# Mutations in a nanobody directed at RNA polymerase subunit Rpo4

The starting design is a nanobody (VHH) modelled against Rpo4, a subunit of DNA-directed RNA polymerase from Candidatus Pacearchaeota.

Target sequence: MIKSKEPITLAEVRDICKDKEENEKAKQILSYAKQFSKLKTEDALKLKKELQELGIAKLRALHIVKIIDVMPEDADDVRKIFVDDISLNQDEISKILETVKKYNE

Starting design: QVQLVESGGGLVQAGGSLRLSCAASGSIDSNYIMGWYRQAPGKERELVAAILMDGGDTYYADSVKGRFTISRDNAKNTVYLQMNSLKPEDTAVYYCAALNIPRMMRYWGQGTQVTVSS

Numbering runs sequentially along each chain and follows no antibody scheme. All structures and binding effects described here are computed, and only experiments could confirm them.

The binder's CDR1 and CDR2 lie against a largely helical surface that includes target I16, K25, A26 and I29. CDR3 reaches target I29 and then runs along the segment from target K5 to I8, forming backbone hydrogen bonds. Each variant is built on and compared with the best design so far, called the reference, which is initially the starting design.

## N31D

Binder N31, in CDR1, hydrogen-bonds to target K25. In this model, N31D appears to leave the binder no better or worse at binding the target. The aspartate forms a salt bridge with K25, and binder D57 gains contact with target N23. The charge may be worth little more than the hydrogen bond because water competes for both. The reference is unchanged.

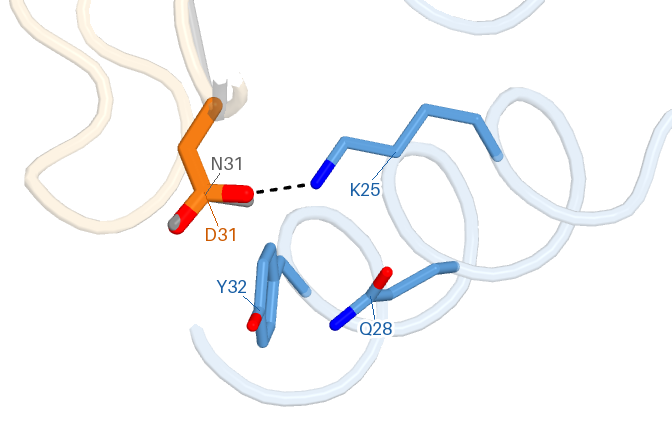
N31D with target K25, Q28 and Y32; in close-ups, the old side chain is gray, the new one orange and target residues blue. Here and below, any dashes link polar atoms that lie close in one sampled model; some don't hold up in repeat predictions, and the text doesn't count them.

## S30G+R106A

Binder S30 also hydrogen-bonds to target K25. In CDR3, R106 lies against target E6 and I8, forms salt bridges with E6 and E12, and hydrogen-bonds to the backbone of E6 and P7. The S30G+R106A variant is predicted to bind more strongly than the reference, and it becomes the new reference.

G30 only grazes K25, and A106 keeps just the backbone bond to E6. Binder D54 and D57 gain contacts with target N23, and binder I101 reaches V13. Binder I33 and L52 lose target I29, and P102 loses Y32. A small shift in seating may explain the gain, but neither mutation can be credited alone.

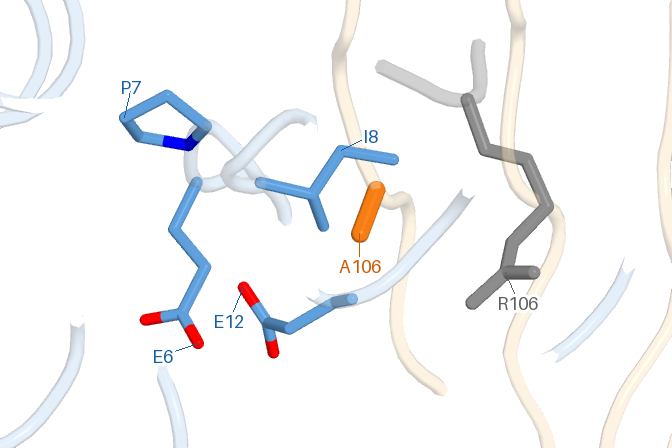
R106A with target E6, P7, I8 and E12.

## A50L

Binder A50, in CDR2, rests against target I16. A50L is predicted to make the nanobody a much looser binder, and the model finds no reliable placement for it. Binder I33, L47 and Y59 already surround I16, so there is probably no room for leucine. A50 is kept.

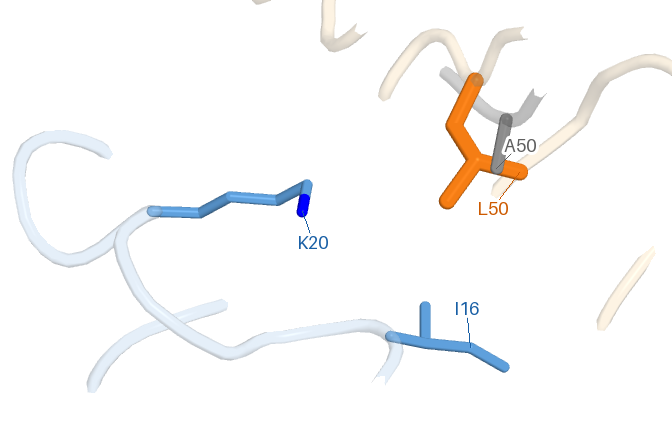
A50L with target I16 and K20.

## I33W+D54N

Binder I33 contacts target I16, while D54 lies against target K25 and hydrogen-bonds to N23 through a backbone contact. In this model, I33W+D54N appears to leave the binder far worse at binding, with no dependable complex. Tryptophan may crowd I16, and asparagine removes a negative charge beside K25, but the two effects cannot be separated. Neither mutation is carried forward.

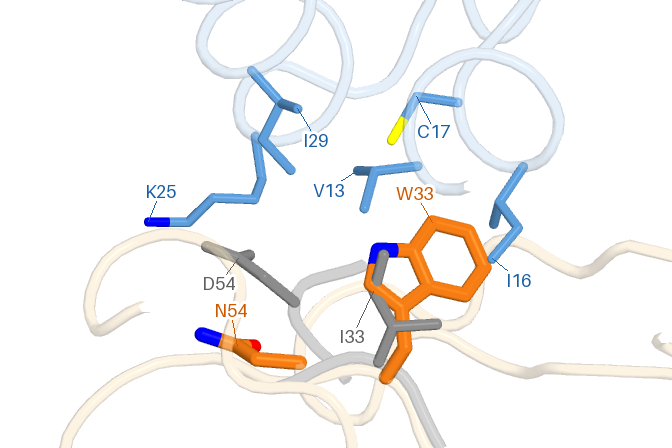
I33W+D54N laid onto the earlier design's pose, with target V13, I16, C17, K25 and I29.

## G30A

Binder G30 makes only marginal contact with target K25. The G30A variant is expected to bind on par with the reference. Alanine is just as peripheral, so its methyl group seems neither to add packing nor to obstruct it. G30 stays.

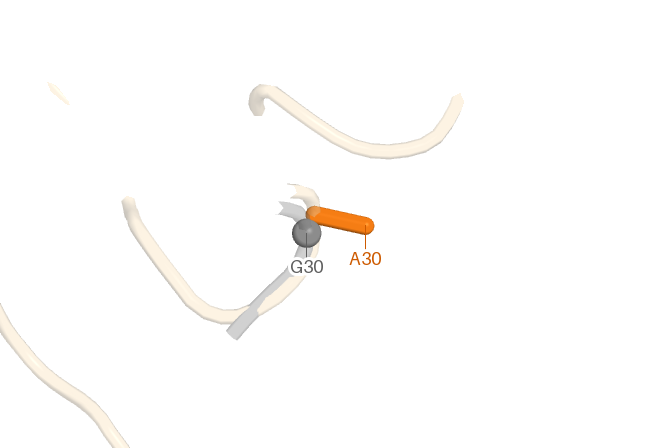
G30A, with no target residue close enough to be drawn.

## Y107F

Binder Y107, in CDR3, lies against target K5. Y107F is predicted to loosen binding greatly, and the variant's position on the target becomes uncertain. Only a hydroxyl group is removed, and the contacts do not explain so large an effect. Y107 is retained.

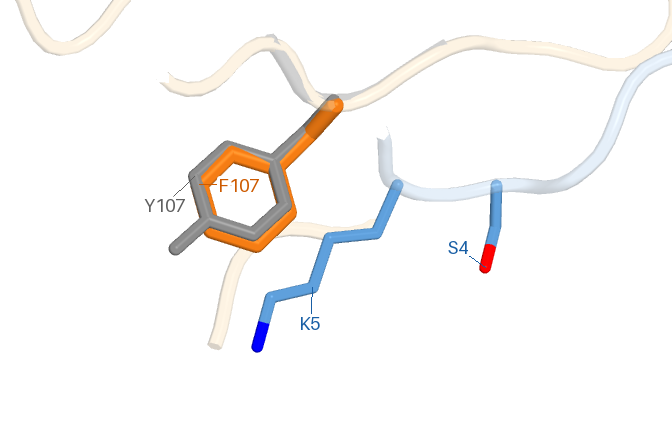
Y107F laid onto the earlier design's pose, with target S4 and K5.

## L52V

Binder L52, in CDR2, contacts A26 in a target helix. In this model, L52V appears to leave the binder much worse at binding, without a well-defined complex. Valine is shorter and branches closer to the backbone, so it may fail to reach the small alanine side chain. The reference keeps L52.

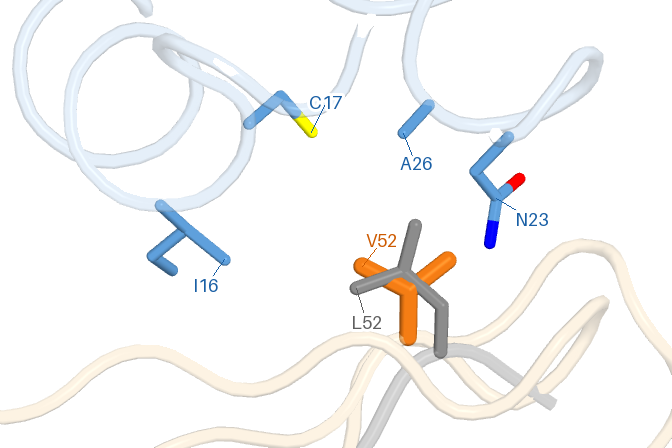
L52V with target I16, C17, N23 and A26.

## I101Y

Binder I101, in CDR3, sits against the nonpolar target residues V13 and I29. The I101Y variant is expected to bind about as well as the reference. Tyrosine keeps the I29 contact but loses V13, which suggests that the site accommodates a ring without benefiting from it. The mutation is not adopted.

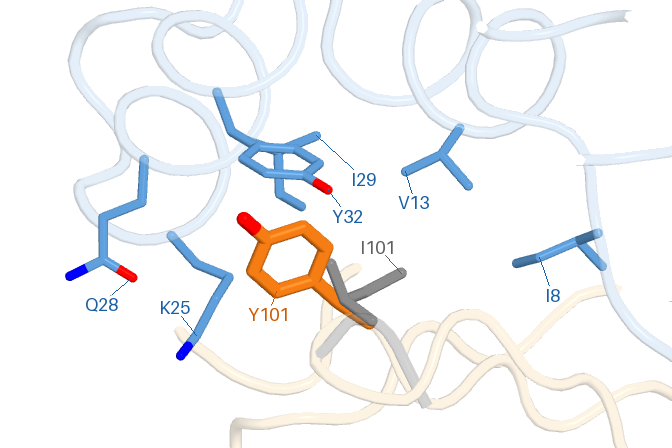
I101Y with target I8, V13, K25, Q28, I29 and Y32.

## G30P

The reference still has G30 at the fringe of the interface, just within reach of target K25. G30P is predicted to make the nanobody a far looser binder, and no credible binding mode emerges. Since serine, glycine and alanine all permit a complex, proline's constrained backbone probably distorts CDR1. G30 remains.

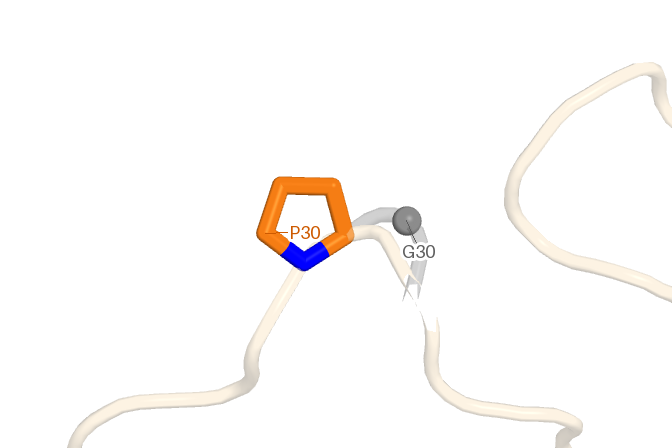
G30P, which has no target residue near enough to draw.

## I33G

Binder I33 is part of the nonpolar cluster around target I16. In this model, I33G appears to impair binding severely, and the binder cannot be placed with confidence. Removing the side chain probably leaves a gap beside I16 and may make the end of CDR1 more flexible. I33 is kept.

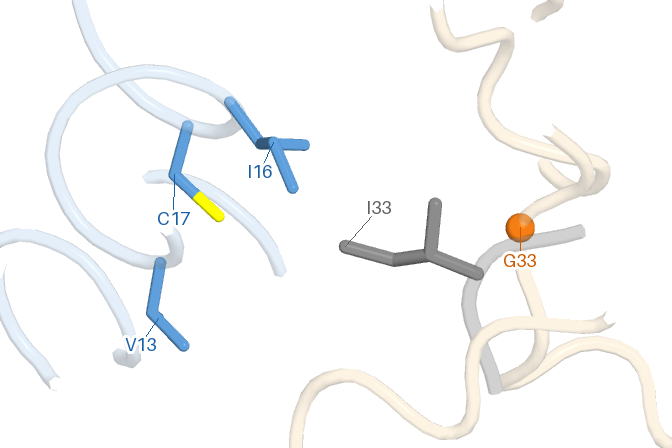
I33G with target V13, I16 and C17.

## I101L

Binder I101 spans target V13 and I29. The I101L variant is predicted to show much stronger binding than the reference, which it replaces. Leucine preserves both contacts and also reaches target K25. It matches isoleucine in size but branches farther from the backbone, which may let it meet the lysine's hydrocarbon stem without giving up V13 as tyrosine does.

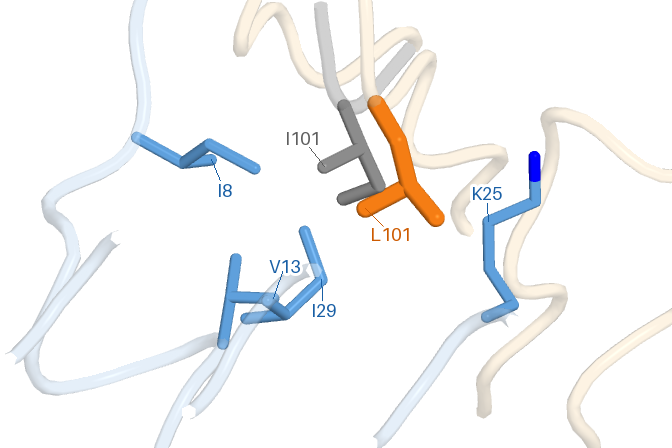
I101L with target I8, V13, K25 and I29.

## D54S+L101I

Binder D54 contacts target N23 and K25, and L101 contacts V13, K25 and I29. D54S+L101I is expected to make the nanobody a looser binder than the reference, and is not carried forward.

S54 keeps the aspartate's contacts, whereas I101 loses K25. An unfavorable approach between binder R103 and target K5, both positive, also disappears. Undoing I101L plausibly accounts for the decline, given that mutation's effect alone, and the contribution of D54S is unresolved.

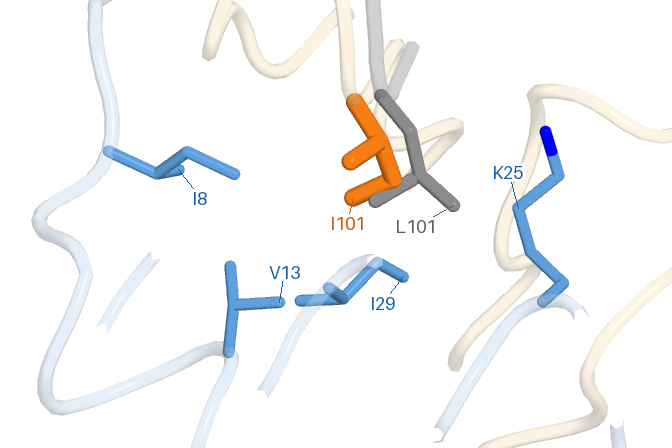
L101I with target I8, V13, K25 and I29.

## D54Y+Y59K

Binder D54 sits by target N23 and K25, and binder Y59 rests on I16. In this model, D54Y+Y59K appears to leave the binder far worse at binding, with no trustworthy orientation. Tyrosine may be too bulky at position 54, or lysine may be a poor partner for the nonpolar I16. Neither is tested alone, and the reference stands.

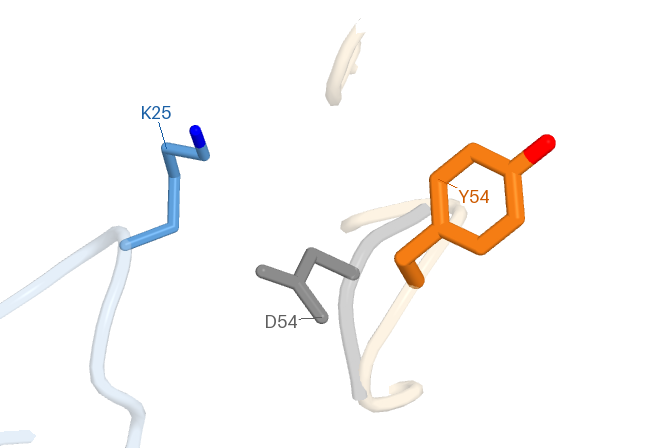
D54Y with target K25, the variant laid onto the earlier design's pose.

## A106R

Binder A106 holds target E6 only through a hydrogen bond between their backbones. The A106R variant is predicted to bind more strongly than the reference, and it takes over that role.

The restored arginine keeps this bond, lies against target E6 and I8, and forms salt bridges with E6 and E12. These gains seem to outweigh its proximity to the positive target K48. Elsewhere, binder R45 loses a salt bridge with E6, Y95 leaves target I2, and R103 is no longer close to K5. The result suggests that the earlier gain from S30G+R106A did not come from removing arginine, although the background now includes L101.

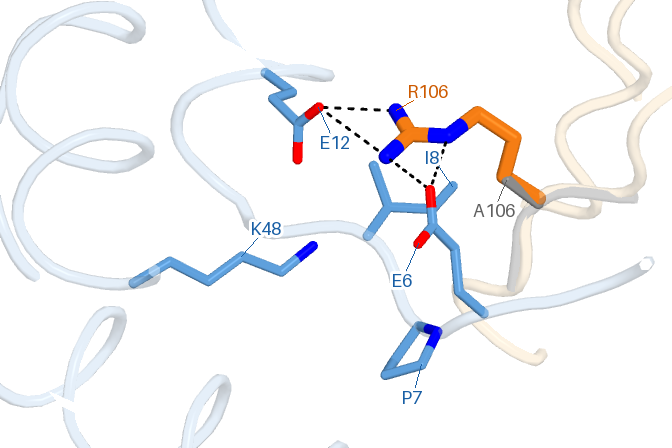
A106R with target E6, P7, I8, E12 and K48.

## D57Y+L101F

Binder D57, in CDR2, contacts target K20 and hydrogen-bonds to N23, while L101 meets V13, K25 and I29. D57Y+L101F is expected to make the nanobody a much looser binder, and the model gives no reliable complex. Tyrosine may disrupt the polar fit at N23, and phenylalanine may forfeit leucine's close packing. Either or both could be responsible, and neither is kept.

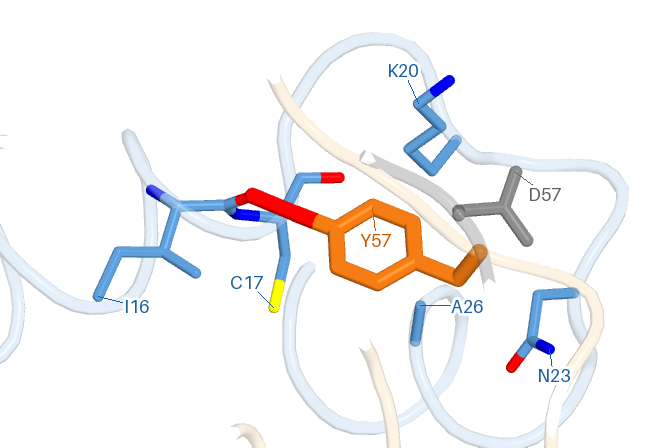
D57Y with target I16, C17, K20, N23 and A26.

## A50D+L99P

Binder A50 contacts target I16, and L99, in CDR3, contacts target I8. In this model, A50D+L99P appears to leave the binder far worse at binding, so the reference is retained.

D50 forms a salt bridge with target K20, and P99 touches I16 instead of I8. Binder I33 and L52 move onto K20, while I33 and L47 lose I16 and L52 loses A26. The binder seems to slip out of its nonpolar seat. A charge beside I16, a proline in CDR3, or both could cause this.

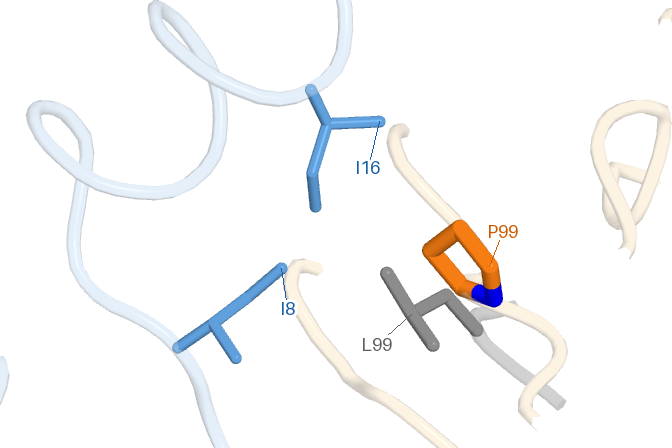
L99P with target I8 and I16.

## The final design

The best design overall is the starting design with S30G+I101L, since A106R reverses R106A. It is predicted to bind far more strongly than the start, and its interface is modelled with confidence.

Final sequence: QVQLVESGGGLVQAGGSLRLSCAASGSIDGNYIMGWYRQAPGKERELVAAILMDGGDTYYADSVKGRFTISRDNAKNTVYLQMNSLKPEDTAVYYCAALNLPRMMRYWGQGTQVTVSS

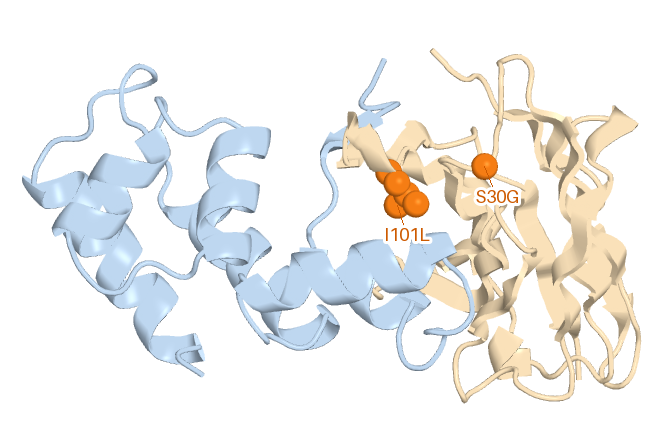
The whole final complex, with the target in pale blue, the binder in pale orange and side chains that differ from the start as orange spheres.

## What the target wants from a binder

The predictions favor closely fitted nonpolar side chains on the helical surface. Target I16 is enclosed by binder I33, L47, Y59 and a small A50, and target A26 is met by L52. Position 101 does best with leucine, which bridges target V13, K25 and I29.

Along the target's strand, the model favors a CDR3 that pairs backbone to backbone through M104 and R106, continued by framework W108. Arginine at 106 suits target E6 and E12, tyrosine is preferred to phenylalanine at 107 beside target K5, and L99 covers target I8. Binder D54 and D57 supply polar contacts at target N23, though neither is tested alone.

The CDR1 edge is more permissive in the model, accepting glycine or alanine at 30 and asparagine or aspartate at 31. The predictions argue against proline at 30, leucine at 50, and trimming I33 or L52. Paired mutations suggest, less firmly, avoiding proline at 99 and added bulk or charge around target I16.